Student: Acidic and basic side chains lie interspersed with greasy ones in this target, the TrkA C-terminal domain-containing protein from Gammaproteobacteria. How can a nanobody cover the greasy parts without stranding a charge?

The target: VTEEVVVKNHNAVGKRLAQLKLTDHGCFLTRVIRSQMEMPIDDNVVLNKGDVLQGSGDARRVKSIADRIGFISIHL

The starting nanobody, numbered sequentially rather than by an antibody scheme: QVQLVESGGGLVQPGGSLRLSCAASGFTIEDFSMGWYRQAPGKQRELVARFLDFFPPDYADSVKGRFTISGDNAKNTVYLQMNSLKPEDTAVYYCNALQSLTFPGKERTSYWGQGTQVTVSS

The two are predicted to dock like this:
């Protein structure tokens, strides 16, 4: 699945993208949106509250990371 | 300067418990995917458990329900609690650190400890 996750949780704000260990768990980050603009992605990008991470992977794994770092954005 | 030091192994009777520790230095465990592997004589090294901060831990089927992996970032240490030990769990247990990267395609640094012996015997 592909989901957009809004970074909200204290345990995720301030972490670097690499520290989420997405690739190790079969999740692939495709976009990072900050202040309505797409950001360049690298291992050292530090997560801010309100950042939107767009990623894809197995539905269970995507839900697990989403629940741990924030919430899935509900776009219709 | 990188070092992984395992401890907590030993001889234990079937049904017993042991807690393995892996103290890391030279890097922060938050930047690595930490895991425990084991190797019995004449067998290939196999994954036992992988600590996954933002994901549920991965366990080998043979240890699910009996082993628990955990991490303490403040102590830069990963643990393996082993309960209900069986003779089949006898092996050298190795701590492994695999560098976490946002994208695949770059070479990932991997470190191994020297191992700690666990022997389960009557």
């Amino acid at each position: 699945v592909t989901e957009e996750v809004v970074v909200k949780n204290h345990n995720a704000v301030g972490k670097r993208l690499a520290q989420l260990k997405l690739t190790d768990h079969g999740c692939f980050l495709t976009r990072v949106i900050r202040s309505q603009m797409e950001m360049p992605i690298d291992d050292n990008v530090v997560l801010n509250k309100g950042d939107v991470l767009q990623g894809s992977g197995d539905a269970r794994r995507v839900k697990s990371i989403a629940d741990r770092i924030g919430f899935i954005s509900i776009h219709l | 300067q990188v070092q992984l030091v395992e401890s907590g192994g030993g001889l234990v009777q079937p049904g017993g418990s042991l807690r393995l520790s892996c103290a890391a230095s030279g890097f922060t465990i938050e930047d690595f995917s930490m895991g425990w592997y084991r190797q019995a004589p004449g067998k290939q090294r196999e994954l036992v458990a992988r600590f996954l901060d933002f994901f549920p831990p991965d366990y080998a089927d043979s240890v699910k329900g009996r082993f628990t992996i955990s991490g303490d970032n403040a102590k830069n240490t990963v643990y393996l609690q082993m309960n209900s030990l069986k003779p089949e769990d006898t092996a050298v247990y190795y701590c492994n650190a695999l560098q976490s990267l946002t994208f695949p395609g770059k070479e990932r640094t991997s470190y191994w400890g020297q191992g700690t012996q666990v022997t389960v015997s009557s």

Tutor: We can compare each mutant with the incumbent, the best design so far. All structures and binding effects here are computed and would need experimental confirmation.

Student: How would predicted binding shift with F55N in the binder's CDR2?

Tutor: It would likely weaken. An amide replaces a hydrophobic ring, but neither design has a reliable pose, so contacts cannot explain it.

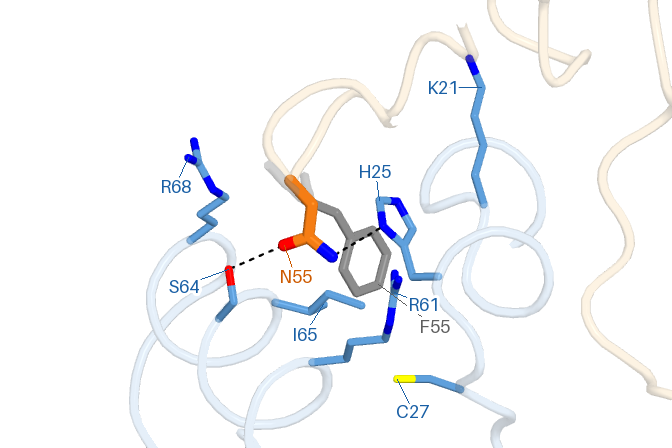
F55N near target H25, I65 and R68, with the old side chain gray, the new one orange and target residues blue. Dashes in these pictures mark polar contacts in a single prediction; the discussion ignores those that don't recur across predictions.

Student: Could F32E in CDR1 with T102Y in CDR3 cost some grip?

Tutor: Yes, the predicted grip loosens. The pose stays uncertain, and neither the added charge nor the ring at 102 can be blamed alone.

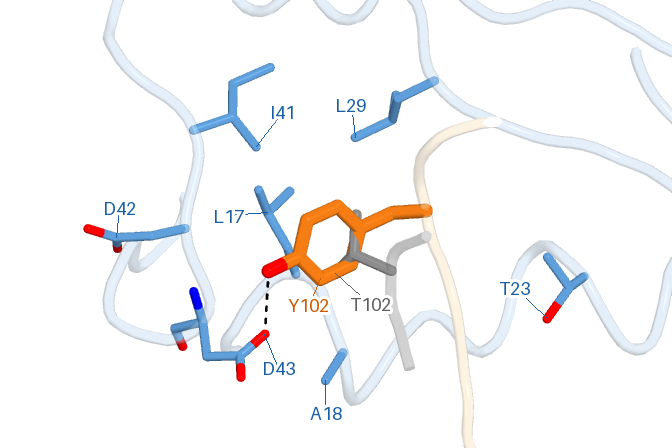
T102Y near target L17, L29 and D43.

Student: Should I prioritize F54N in CDR2 with T102P?

Tutor: No, expected binding falls. One removes a ring and the other constrains the backbone, but there is again no dependable pose to interpret.

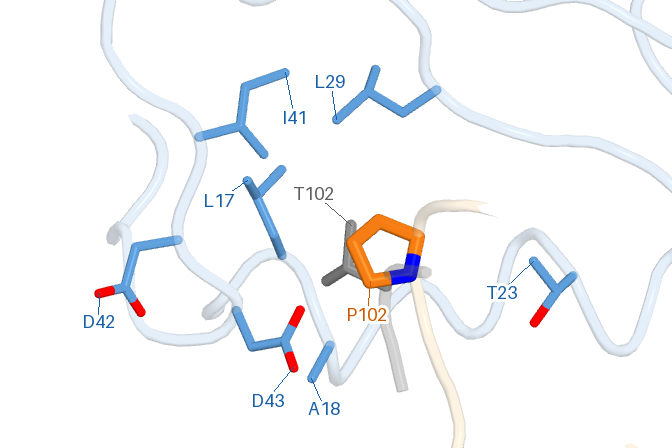
T102P near target L17, T23 and D43.

Student: Is L101T, in CDR3, predicted to bind more strongly?

Tutor: Yes, and it becomes the incumbent. A credible pose emerges, with T101 hydrogen-bonding to target D43 and, through backbone, to target T23. A hydroxyl plausibly suits that carboxylate better than leucine does.

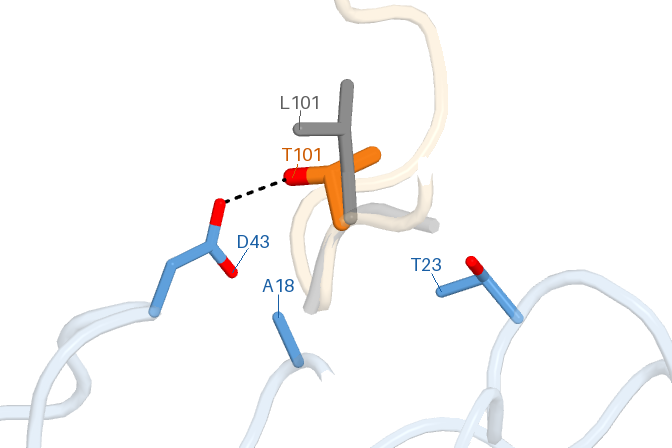
L101T near target A18, T23 and D43.

Student: Before I order T102L, does it hurt?

Tutor: No, it is predicted to help, so we keep it. Leucine gives up threonine's side-chain hydrogen bond to target D43 but reaches target L29 as well as L17, probably a better hydrophobic fit. Its backbone still bonds to D43 and takes over the T23 bond from binder T101.

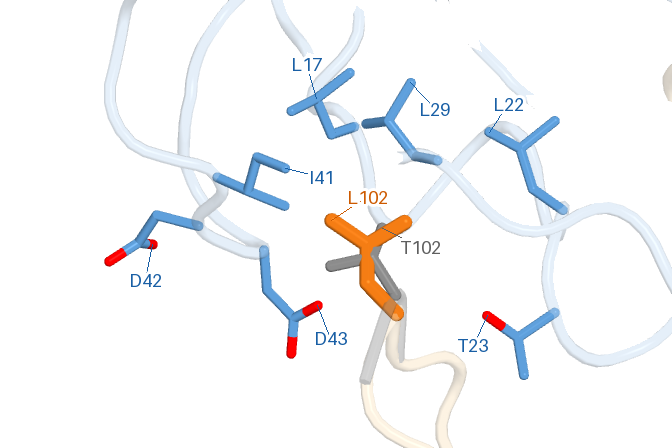
T102L near target L17, L29 and D43.

Student: Would F54I hurt how the binder sticks?

Tutor: Yes, it is predicted to. The ring lies against target N11, A12, L20, I65 and I69. Isoleucine retains only N11, and a new backbone bond to target R68 apparently does not compensate.

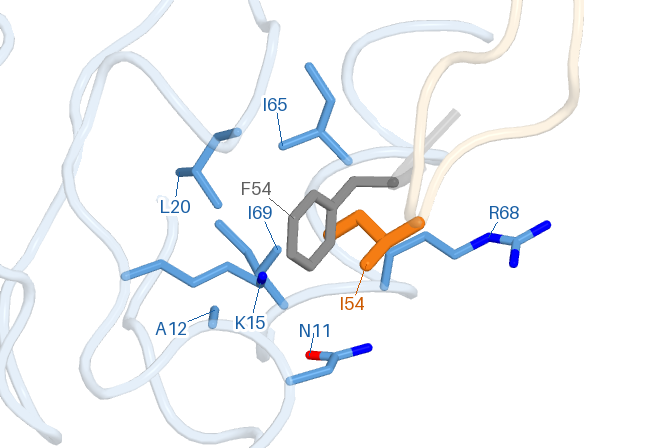
F54I near target N11, L20, I65 and I69.

Student: How would binding shift if F54I came with S33T in CDR1?

Tutor: It would probably strengthen, and both substitutions enter the incumbent. T33 preserves serine's hydrogen bond to target D24, while its extra methyl brings contact with K21 and D24. Binder R50 and L52 also engage D24. Since F54I alone loses, S33T makes the difference in this pairing.

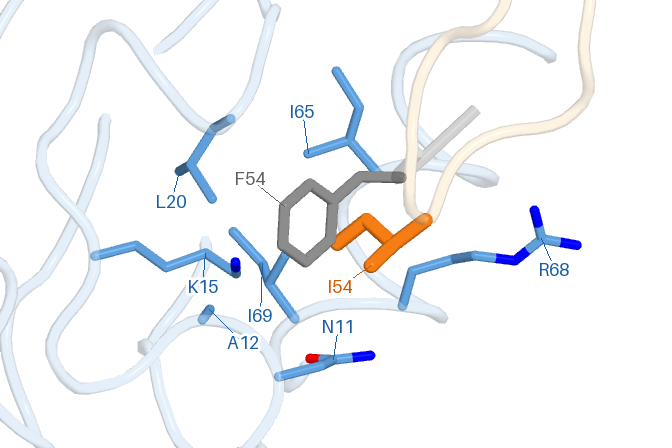
F54I near target N11, L20 and R68.

Student: Could E30H in CDR1 cost some grip?

Tutor: Yes, the modelled grip loosens. Histidine keeps the backbone bond to target K21 but loses the salt bridge to K15, and binder L102 leaves target L22. Which change matters is unclear.

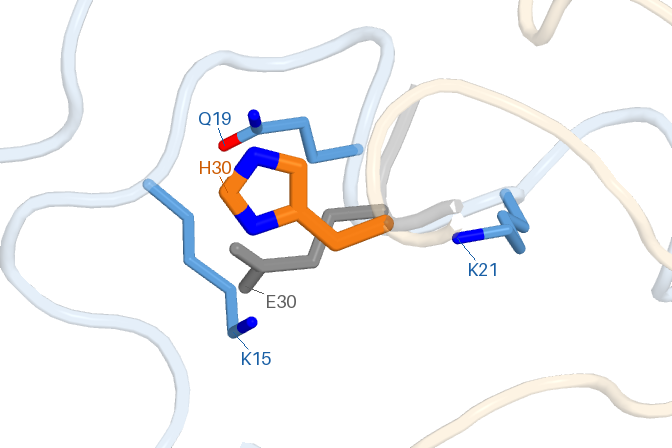
E30H near target K15, Q19 and K21.

Student: Should I prioritize L52E with I54Q, both in CDR2?

Tutor: No, predicted binding falls sharply. Q54 adds a hydrogen bond to target N11's backbone and E52 one to H25. However, E52 puts negative charge beside target D24, where leucine sat, and binder T33 and R50 lose their hydrogen bonds to D24. Repulsion is a likely cause, though the pair is not separated.

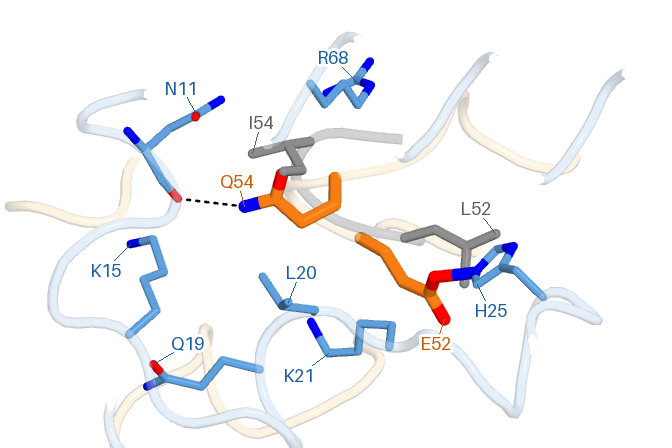
I54Q and L52E near target N11, K21 and H25.

Student: Is T33Y predicted to bind more strongly?

Tutor: No, much more weakly. Tyrosine bonds to the backbone of target K21 and D24, but binder R50 loses its hydrogen bond to D24 and L52 its contact there. The ring probably crowds its neighbours.

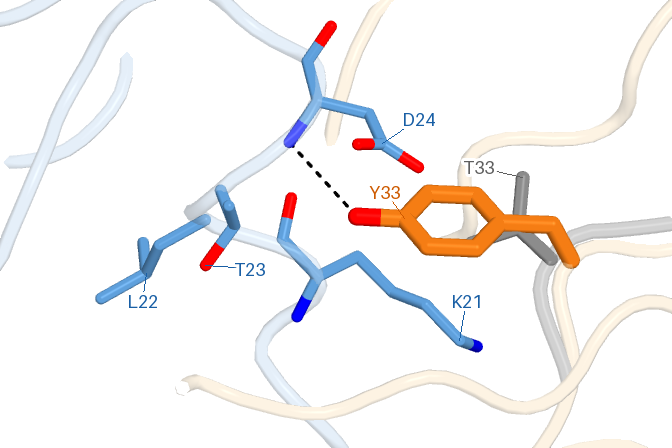
T33Y near target K21 and D24.

Student: Before I order E30N with L102V, does that pair hurt?

Tutor: No, it is predicted to be essentially neutral, and the incumbent stays. N30 lacks the bridge to target K15, suggesting that bridge is dispensable. V102 still touches target L17 and L29, trading L22 and the T23 bond for contact with I41 and D43. The effects could also offset each other.

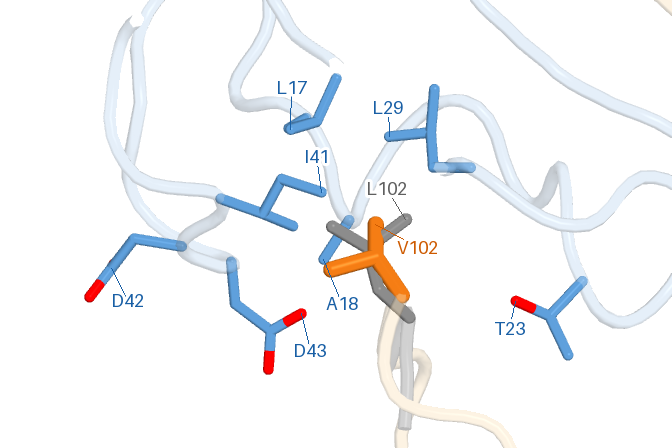
L102V near target L17, L29 and I41.

Student: Would F55L with S100A in CDR3 hurt sticking?

Tutor: No, it should help by the prediction, and both are carried forward. L55 meets the same target residues as the ring: L22, H25, I65 and R68. A100, like serine, rests against target K21, and binder P56 gains target H25. Smaller nonpolar groups may settle better, but neither earns separate credit.

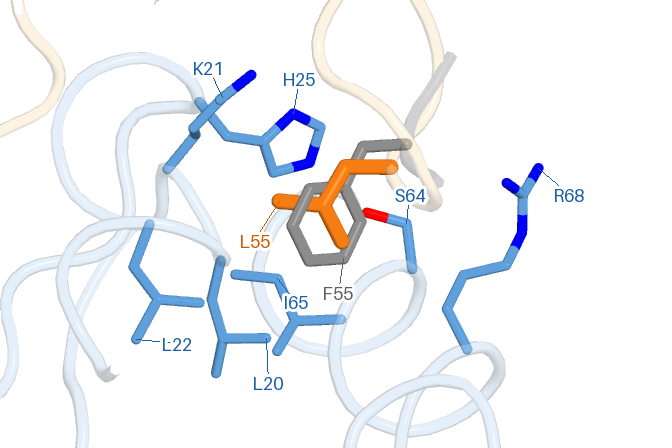
F55L near target L22, H25, I65 and R68.

Student: How would binding shift with F32Q?

Tutor: It would likely weaken. Both residues make the same backbone bond to target K21, so the contacts do not explain the loss.

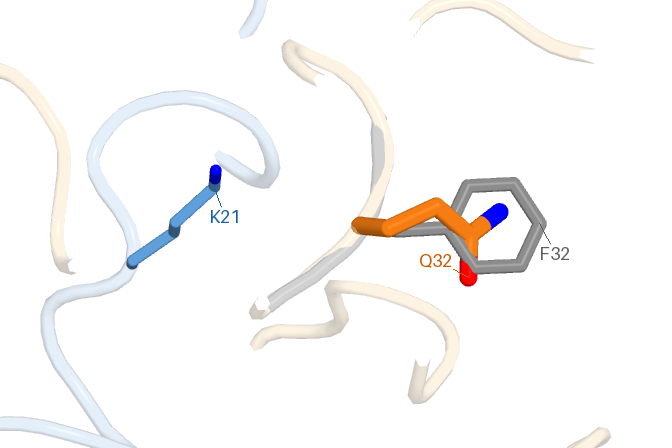
F32Q near target K21.

Student: Could T101G cost some grip?

Tutor: Yes, the computed grip loosens. Glycine gains a backbone bond to target T23 but has no hydroxyl for D43, and binder L102 slips off target L29. This supports the idea that threonine anchors the loop.

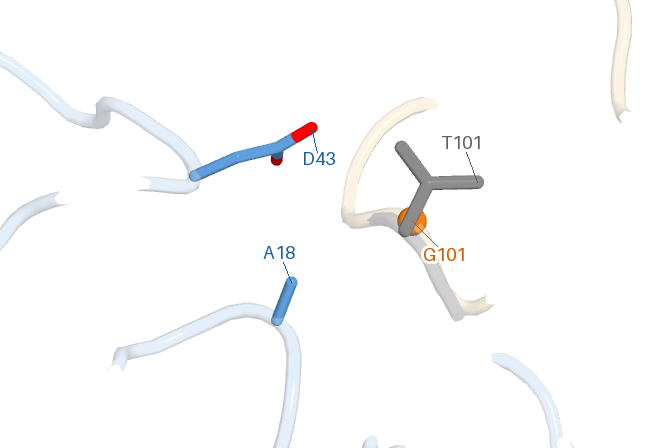
T101G near target A18 and D43.

Student: Should I prioritize P104E in CDR3?

Tutor: There is no particular reason to, as predicted binding is about level. Contact moves from target T23 to F28, and binder K106 gains a salt bridge with target D43. The incumbent stays.

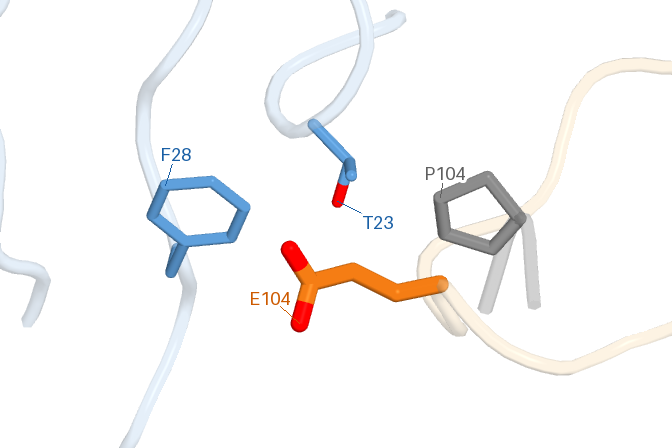
P104E near target T23 and F28.

Student: Is the reversion I54F predicted to bind more strongly?

Tutor: No, more weakly. The ring keeps target N11 and the R68 backbone bond and adds contact with K15, L20 and R68, yet does not regain I65 or I69. The preference at 54 apparently depends on the surrounding substitutions.

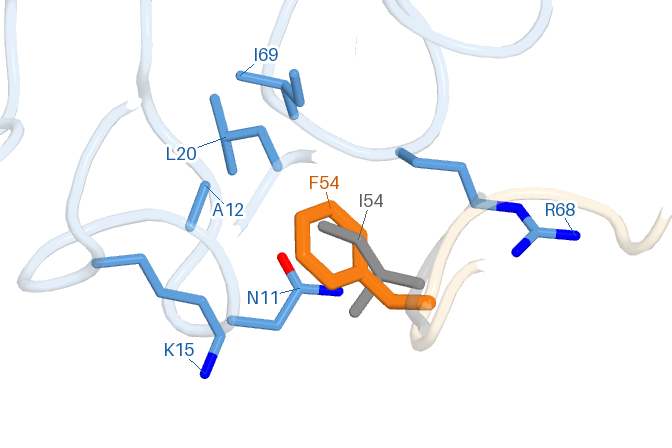
I54F near target N11, K15, L20 and R68.

Student: Before I order I29L in CDR1 with F51L in CDR2, do they hurt?

Tutor: Yes, modelled binding suffers. Both positions only graze target K21, before and after, so any effect may be indirect, through loop support.

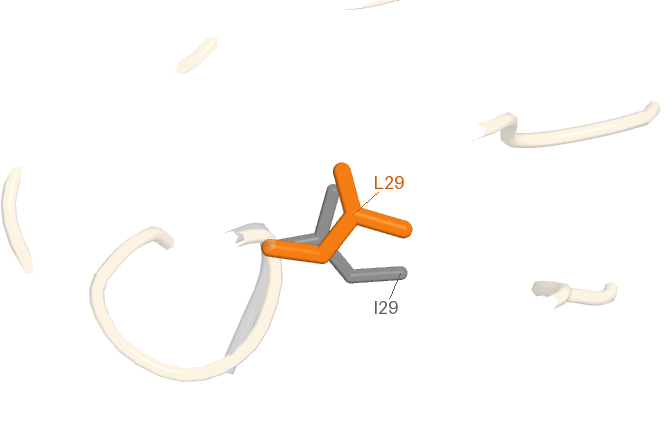
I29L, with no target residue close enough to draw.

Student: Would E30D with D53G in CDR2 hurt sticking?

Tutor: No real effect is predicted, so the incumbent stays. The shorter acid still pairs with target K15. Glycine forfeits the salt bridge to target K21, perhaps offset by binder I29's new backbone bond to that lysine.

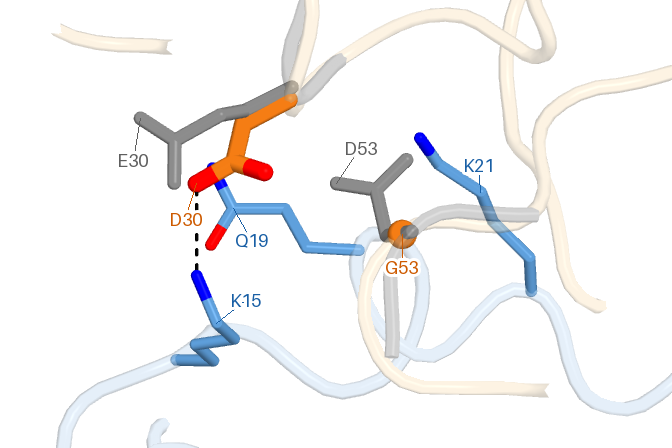
E30D and D53G near target K15, Q19 and K21.

Student: How would binding shift with F32W plus F103Y in CDR3?

Tutor: It would likely weaken. W32 retains the backbone bond to target K21. Y103 stays against target D43 but swaps nonpolar contact with I41 for a hydrogen bond to its backbone. The binder's D58 also loses its bridge to target R61. Either substitution could be responsible.

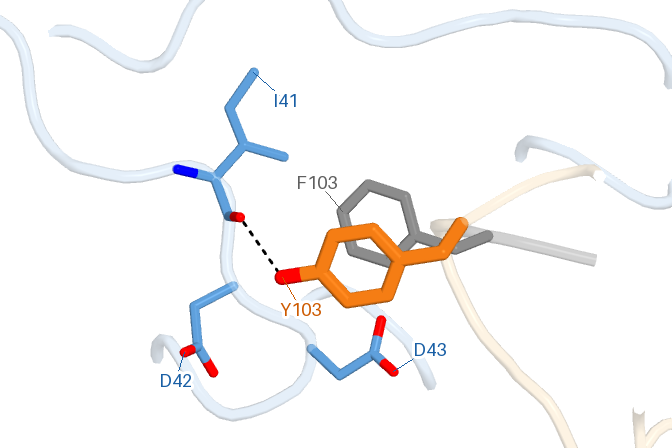
F103Y near target I41, D42 and D43.

Student: Which design comes out best?

Tutor: The one carrying S33T, F54I, F55L, S100A, L101T and T102L. It is predicted to bind far better than the start, with moderate confidence in its interface.

Its sequence: QVQLVESGGGLVQPGGSLRLSCAASGFTIEDFTMGWYRQAPGKQRELVARFLDILPPDYADSVKGRFTISGDNAKNTVYLQMNSLKPEDTAVYYCNALQATLFPGKERTSYWGQGTQVTVSS

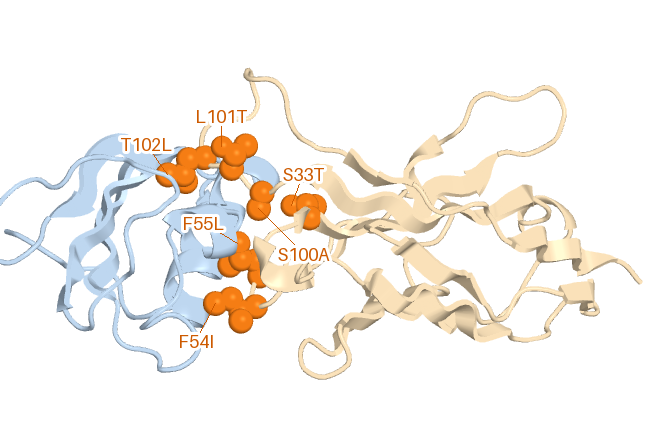
The final complex, with the target pale blue, the binder pale orange and side chains that differ from the start as orange spheres.

Student: So what does this target want from a binder?

Tutor: In CDR3, the predictions favor threonine at 101 for target D43, an aliphatic residue at 102 for target L17 and L29, and keeping F103 against target I41. At target D24 they favor a compact hydrogen-bonding residue at binder 33, supported by the positive R50 and R108. In CDR2, they favor leucine at 55 against target L22, H25 and I65, adopted together with A100, and isoleucine at 54 once T33 is present.

Binder E30, D31, D53 and D58 pair with target K15, R16, K21 and R61 respectively, though the K15 and K21 bridges look negotiable. The predictions argue against a bulky ring at 33, glycine at 101, replacing F32 and, more tentatively, an acid at 52 beside target D24.